Scientist: The target is a Roadblock/LAMTOR2 domain-containing protein from Chroococcales.

Target sequence: MPDENSFEELINELKLRNIKHNSQDIIAITQLDNGRIIFLEIGNSSSGLEHILNKHGEDFQRRGIAINNIIDFLMKAITMGQLIGTQGTSRSIYKVDYQGEIQYISIDIGSNGYVVSANLTPRKLIQRFLGEDLDEKKN

Starting nanobody, numbered sequentially along the chain: EVQLVESGGGLVQPGRSLTLSCAASGSISRKIFLGWYRQAPGKQRELVAAIIGGFTYYADSVKGRFTISRDNAKNSIYLQMNSLRPEDTALYYCAREDPFLGGIDYWGQGTQVTVSS

Predicted structure:
Amino acid sequence: MPDENSFEELINELKLRNIKHNSQDIIAITQLDNGRIIFLEIGNSSSGLEHILNKHGEDFQRRGIAINNIIDFLMKAITMGQLIGTQGTSRSIYKVDYQGEIQYISIDIGSNGYVVSANLTPRKLIQRFLGEDLDEKKN
Amino acid sequence: EVQLVESGGGLVQPGRSLTLSCAASGSISRKIFLGWYRQAPGKQRELVAAIIGGFTYYADSVKGRFTISRDNAKNSIYLQMNSLRPEDTALYYCAREDPFLGGIDYWGQGTQVTVSS
């Protein structure tokens, strides 16, 4: 089964579910085990990939995620990462093994599955959500 | 599936300008991450400029002097290089990155830029 067919099928599912989207701008799309569809559009200055790159691209690079890997990193976090917490109503925090390195990323996903923004999770926030059971540096 | 061909390199004096072109054999769109890289002898290949959608990136060493642009109708990207310096001397590559696989899935063969008095 080609991945191209799965991509088109998920875009058609967005239409069937009456979810607002711009099909020609969708860069990545996936369906979670719970049936929720998550999608990333190229976006603009306020949301989506352009927003992520403009606002956080330098921080990603400083912390070891090259600008050209950010899309792959985001989608691997969403599909294979461990959800370790949420912040507010829409920002999920994922722990993910990316290219052999453990990374923590905060991803703001709208209720309709639109990826609004993302940034590498600040260490203080990681510690707050992991608590004593996962805070290896308190000792 | 996509071939990238660079052109426009050459020998120029410091302070002068060059425009590099990269033609793709397949369709490019605003959704494709495209970049210009360079490699001087004995140095690591470095990303010089990149474009996806309305986002552009420039290495600190070229900010204000180089401009990347895309013409989707001609399946091409360009690098306008102004105020060239001897340290800009390098083999310049056009590259396409695949956001799903991570990393670059297509490289051009390169075009040489030499800045020398």

Colleague: Every structure and effect described here is computed, not measured.

Scientist: Is the nanobody mutant with F to E at position 33 and F to I at position 55 a gain or a loss for binding?

Colleague: A large predicted loss, so the start remains our reference. F33 rests against the target's I67 and N68, and F55 against its L53, N54 and I67. The mutant cannot be placed reliably. Both rings probably cover a largely nonpolar patch, which a charge and a smaller side chain would suit poorly.

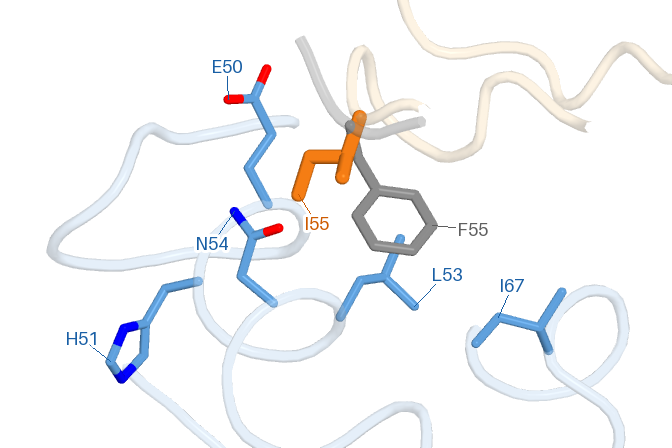
F to I at position 55, overlaid on the reference pose, with the old side chain gray, the new one orange and target L53, N54 and I67 blue. These views use one predicted model apiece and draw its polar contacts as dashes; only those that persist from model to model count as bonds in the text.

Scientist: Is binding enhanced by I to T at position 52 and L to R at position 101?

Colleague: No, it is predicted to be greatly diminished, with no dependable binding arrangement. I52 touches target L49, while L101 has no steady partner. Threonine may weaken that hydrophobic contact, though the arginine could also be responsible.

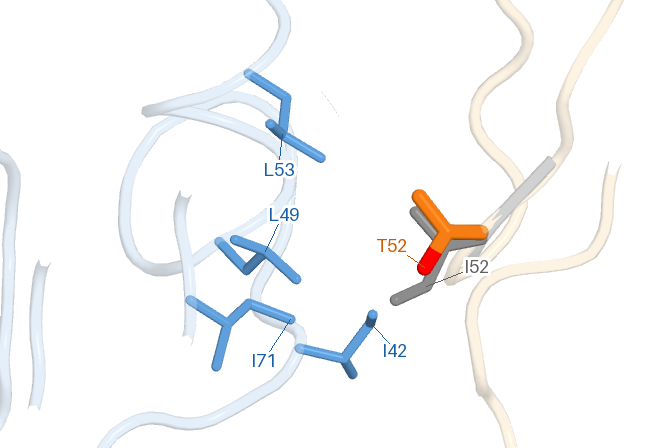
I to T at position 52, overlaid on the reference pose near target L49 and L53.

Scientist: Is the target bound less tightly after S to T at position 29 and F to W at position 100?

Colleague: No, about equally tightly in the prediction, so the reference stands. Neither residue at 29 makes steady contact. F100 only grazes target I27 and D72, whereas W100 lies against target E4 and F7. Binder Y57 gains target Q61, but binder K31 loses packing against target Q24 and D25, so the changes may cancel.

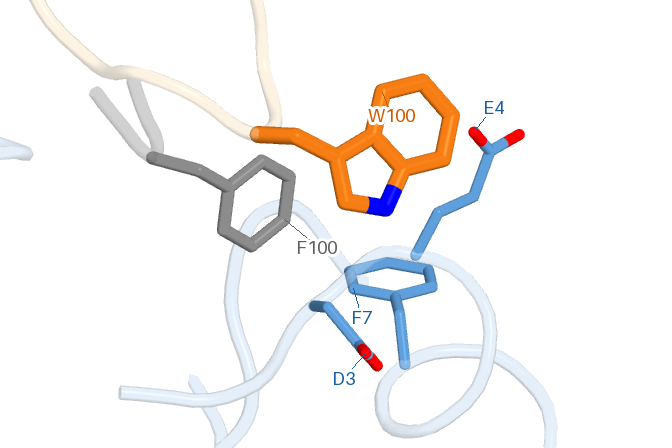
F to W at position 100 near target E4 and F7, with the old binder overlaid on the new pose.

Scientist: Do R to K at position 30 and I to Y at position 52 amount to a gain or a loss?

Colleague: A heavy computed loss, and the mutant's placement is uncertain. R30 forms salt bridges with target D25 and E50 and touches target I42. Lysine keeps the charge but may not span both acids, and tyrosine may be too bulky beside target L49.

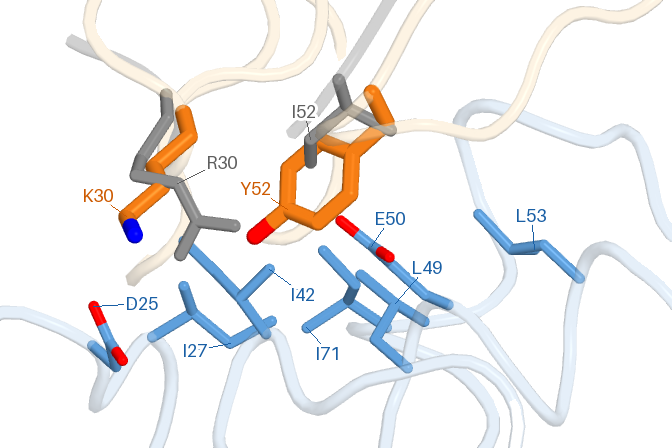
R to K at position 30 and I to Y at position 52, with target D25, I42, L49 and E50.

Scientist: Is binding enhanced by K to R at position 31 with F to W at position 100?

Colleague: Yes, predicted binding is enhanced, and this becomes the reference. R31 gives up lysine's hydrogen bonds to the target backbone at Q24 and I26 and leans on target F7. W100 settles among the target's P2, D3, S6, F7, A28 and I29, hydrogen bonding to the D3 backbone. The same tryptophan brings no gain alongside T29 and K31, so R31 and W100 may work together.

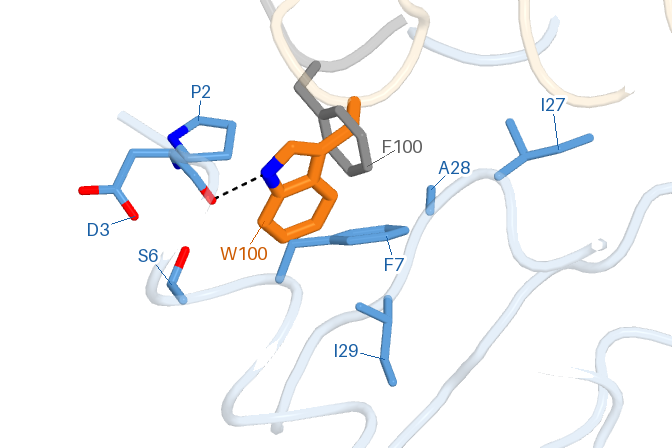
F to W at position 100 near target P2, D3, F7 and A28, with the old binder overlaid on the new pose.

Scientist: Is the target held less tightly after R to F at position 30 and R to V at position 31?

Colleague: Yes, far less tightly by prediction, and no convincing complex emerges. Phenylalanine cannot replace R30's salt bridges, and valine is probably too short to reach target F7 as R31 does.

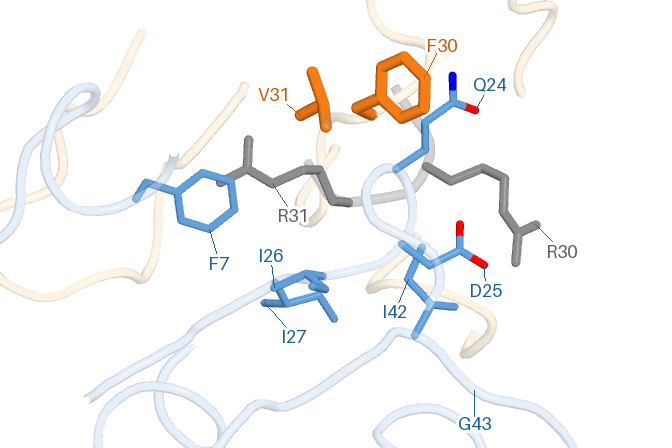
R to F at position 30 and R to V at position 31, overlaid on the reference pose near target F7, D25 and I42.

Scientist: Gain or loss for Y to L at position 57 and D to S at position 98?

Colleague: A large predicted loss, without a trustworthy pose. Y57 lies against target Q61 and I67, and D98 sits near the like-charged target E4. Serine should ease that repulsion, so I suspect the missing aromatic ring, although the two effects cannot be separated.

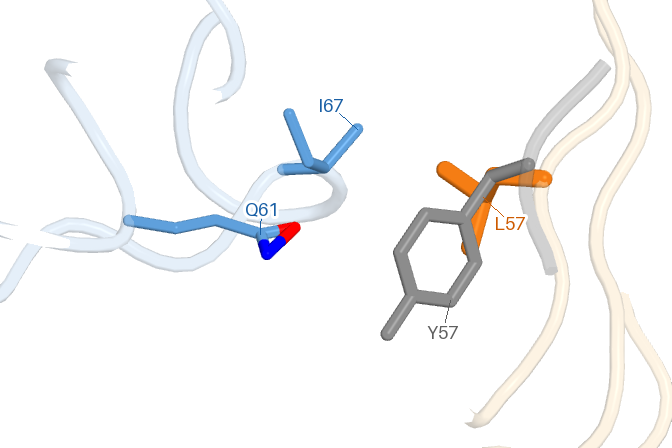
Y to L at position 57, with target Q61 and I67.

Scientist: Do R to K at position 31 and G to S at position 54 enhance binding?

Colleague: No, modelled binding is diminished. K31 leaves target F7 and regains its bonds to the target backbone at Q24 and I26. S54 keeps glycine's backbone hydrogen bond to target E50 and adds another. However, W100 loses its bond to target D3. Extra hydrogen bonds need not mean a better fit.

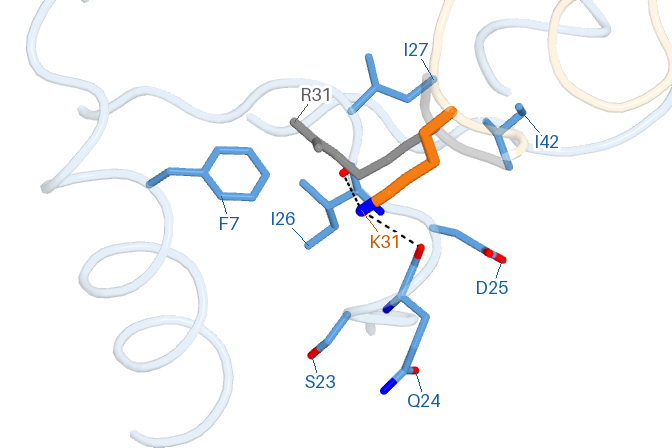
R to K at position 31, with target F7, Q24 and I26.

Scientist: Is the target bound less tightly after D to L at position 98 and L to F at position 101?

Colleague: No, it is predicted to be bound more tightly, making this the reference. L98 has no steady partner but removes a negative charge near target E4. L101 touches only target D3, while F101 also reaches target P2 and F7. Binder E97 gains a hydrogen bond to target N68, though R30 loses its salt bridge to target D25. Less repulsion and broader aromatic contact could both contribute.

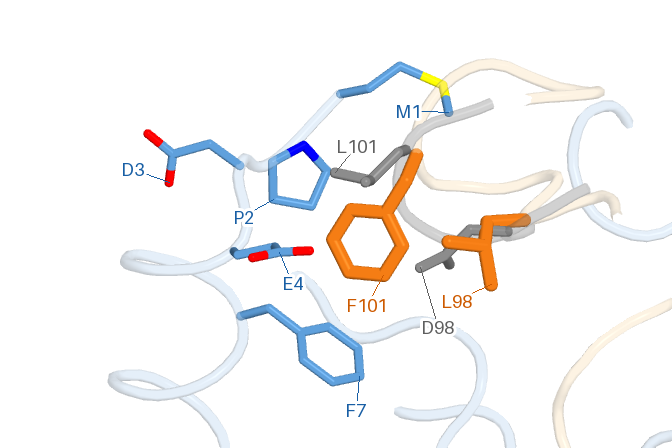
D to L at position 98 and L to F at position 101, with target P2, D3, E4 and F7.

Scientist: Would you call R to K at position 31 with F to G at position 101 a gain or a loss?

Colleague: A predicted loss. In this reference, R31 hydrogen bonds to the target's I26 backbone and touches its I42. Lysine keeps the bond but lies along target Q24, D25 and I27. G101 makes a backbone hydrogen bond to target D72, which may be poor compensation for losing the ring against the target's N-terminal segment.

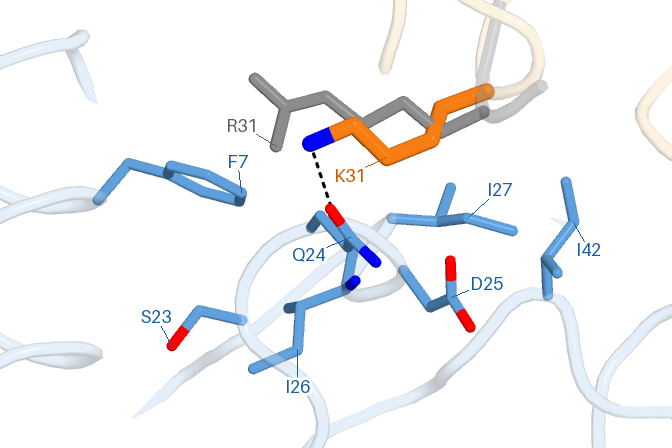
R to K at position 31, with target Q24, I26, I27 and I42.

Scientist: Is binding enhanced by R to T at position 31 and W to Y at position 100?

Colleague: No, computed binding is sharply diminished. T31 loses arginine's contacts. W100 sits against target M1, P2, A28 and M75; tyrosine keeps the latter two and makes a backbone hydrogen bond with target I27, but releases the N-terminus. The salt bridge from R30 to target E50 also goes, suggesting that the disruption spreads.

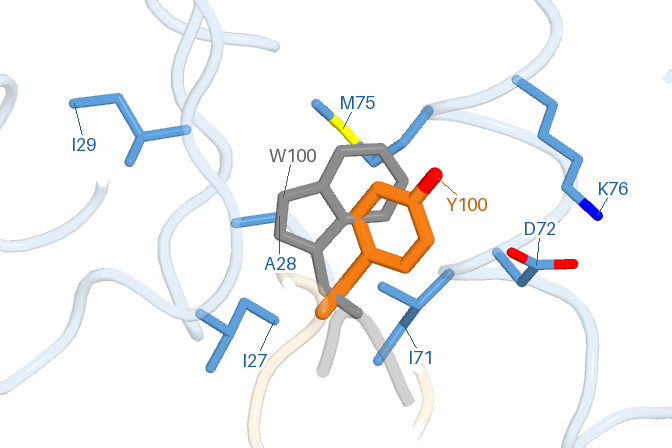
W to Y at position 100, with target I27, A28, D72 and M75.

Scientist: Does the grip loosen after I to F at position 52 and G to D at position 102?

Colleague: Yes, drastically in the prediction, leaving no reliable pose. Phenylalanine may crowd the spot where I52 meets target L49. G102 only brushes target M1, but aspartate could restrict the loop or bring unwelcome charge near the acidic N-terminal segment.

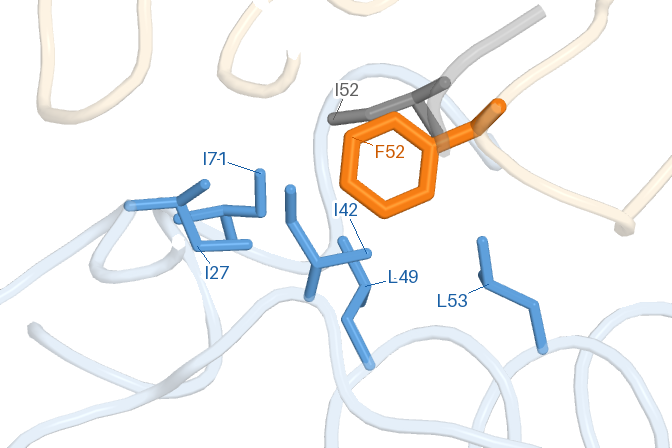
I to F at position 52, with target I42, L49 and L53.

Scientist: Are F to H at position 33 and W to V at position 100 a gain or a loss?

Colleague: A large modelled loss. H33 meets target I27 instead of I67 and N68, and V100 merely skims target P2 and I29. The binder shifts, and its R30 and R31 lose their bonds to target E50 and I26. The larger, more hydrophobic rings probably help hold it in register.

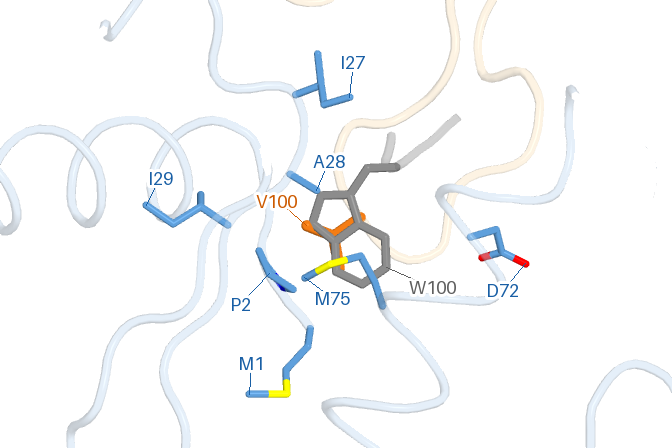
W to V at position 100, with target P2, A28, I29 and M75.

Scientist: Do W to M at position 100 and F to L at position 101 enhance binding?

Colleague: No, it is predicted to diminish. M100 touches target F7 and A28 but lacks tryptophan's contacts with target M1, P2 and M75. L101 makes only glancing contact where F101 fits closely. Hydrophobicity alone seems not to replace broad aromatic surfaces.

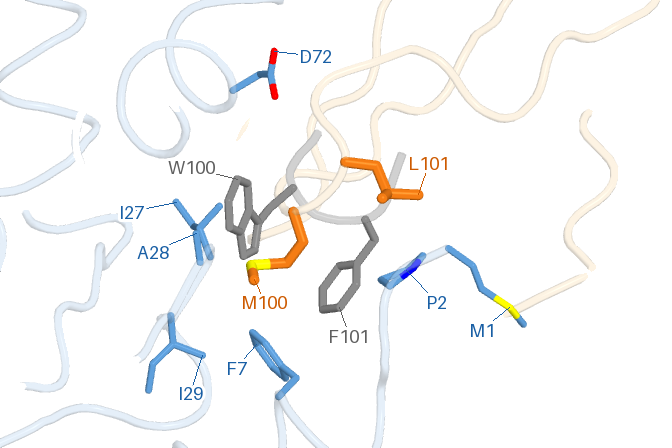
W to M at position 100 and F to L at position 101, with target M1, P2, F7 and A28.

Scientist: Is the target bound less tightly after R to M at position 31 and P to L at position 99?

Colleague: Yes, the expected binding is much weaker. Neither new residue holds a steady contact, so R31's bond to target I26 and P99's contact with target I71 vanish. R30 trades target E50 for E8, and E97 leaves target N68. Methionine's side chain cannot donate a hydrogen bond, and proline may be needed to shape CDR3.

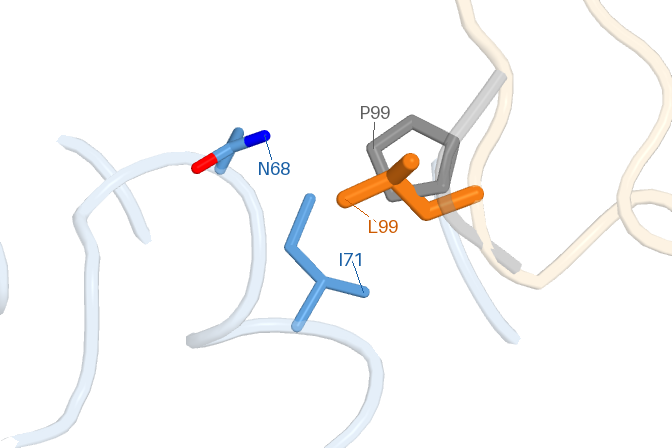
P to L at position 99, with target N68 and I71.

Scientist: Gain or loss for W to T at position 100 and F to W at position 101?

Colleague: A computed loss. T100 has no steady partner, and W101 takes over target A28 and M75 while abandoning phenylalanine's contacts with target P2, D3 and F7. One ring apparently cannot cover both patches.

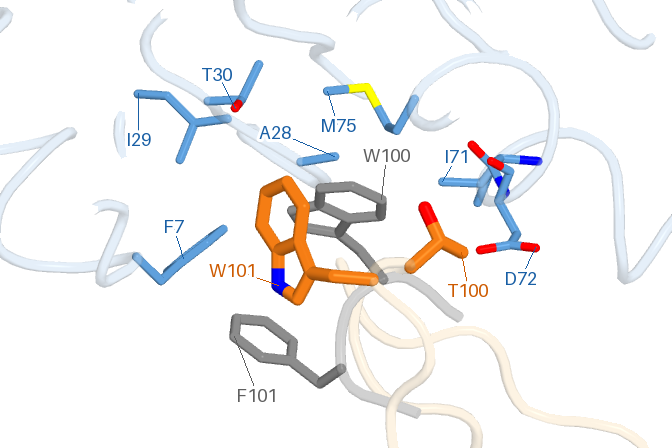
W to T at position 100 and F to W at position 101, with target F7, A28 and M75.

Scientist: Is binding enhanced by G to Y at position 53 and Y to W at position 57?

Colleague: No, predicted binding is greatly diminished, and the mutant finds no clear placement. G53 lies just within reach of target I42 and E50, where tyrosine may not fit. Tryptophan may also overfill Y57's place against target Q61 and I67.

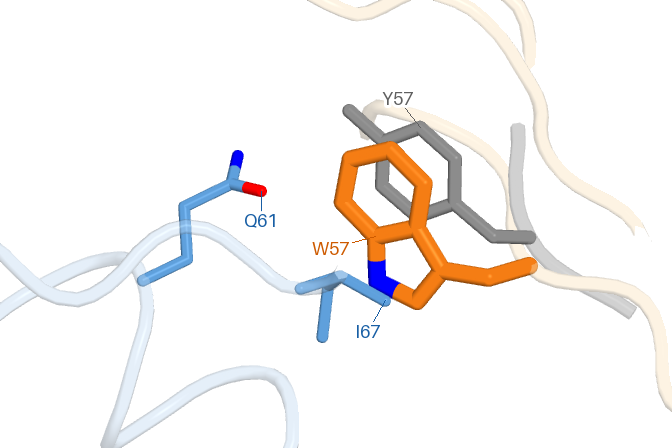
Y to W at position 57, with target Q61 and I67.

Scientist: Is the target held less tightly after W to S at position 100 and F to Q at position 101?

Colleague: Yes, less tightly as modelled. S100 touches only target F7, and Q101 scarcely reaches target M1 and E4. These polar side chains probably leave exposed much of the nonpolar surface that the rings cover.

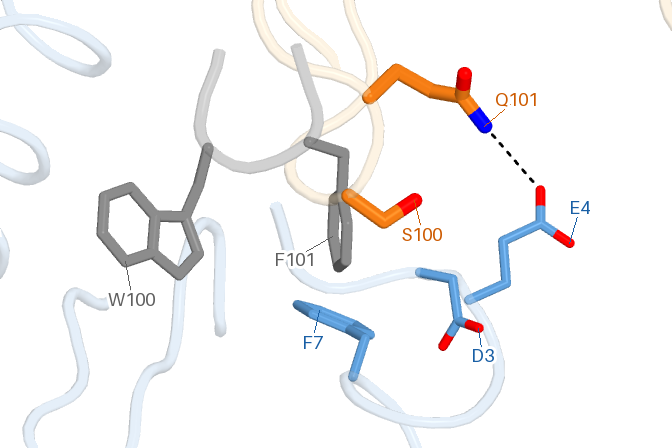
W to S at position 100 and F to Q at position 101 near target D3, E4 and F7, with the old binder overlaid on the new pose.

Scientist: Which design ranks best overall?

Colleague: The one carrying K to R at position 31, D to L at position 98, F to W at position 100 and L to F at position 101. It is predicted to bind far better than the start, with moderate confidence in the interface.

Its sequence: EVQLVESGGGLVQPGRSLTLSCAASGSISRRIFLGWYRQAPGKQRELVAAIIGGFTYYADSVKGRFTISRDNAKNSIYLQMNSLRPEDTALYYCARELPWFGGIDYWGQGTQVTVSS

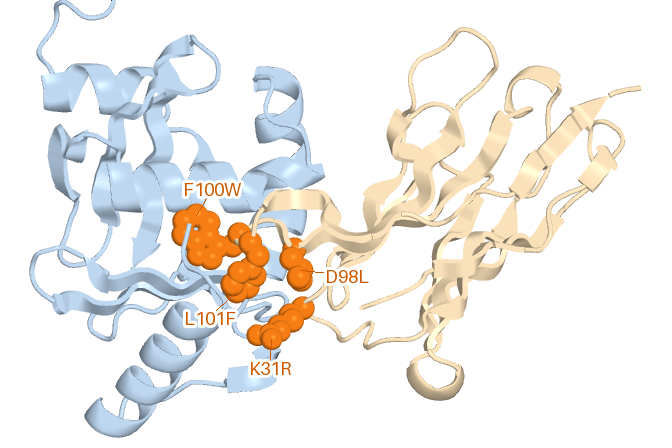
The final complex, with the target pale blue, the binder pale orange and side chains that differ from the start as orange spheres.

Scientist: So what does this target want from a binder?

Colleague: The predictions favor two large aromatics in CDR3: W100 against target M1, P2, A28 and M75, and F101 against target P2, D3 and F7. Beside them, they favor an uncharged position 98, P99 on target I71 and E97 bonded to target N68. In CDR1, they favor arginines at 30 and 31, reaching target E50 and the I26 backbone. Binder F33, I52, F55 and Y57 supply hydrophobic surface along the target's helices, and G54's backbone bonds to target E50.

Since the substitutions come in pairs, each individual preference is an inference. Still, the predictions argue against shrinking the rings at 100 and 101, replacing the arginines, putting polar residues at 33 or 52, adding bulk at 52 or 53, and placing acids near the target's acidic N-terminal segment.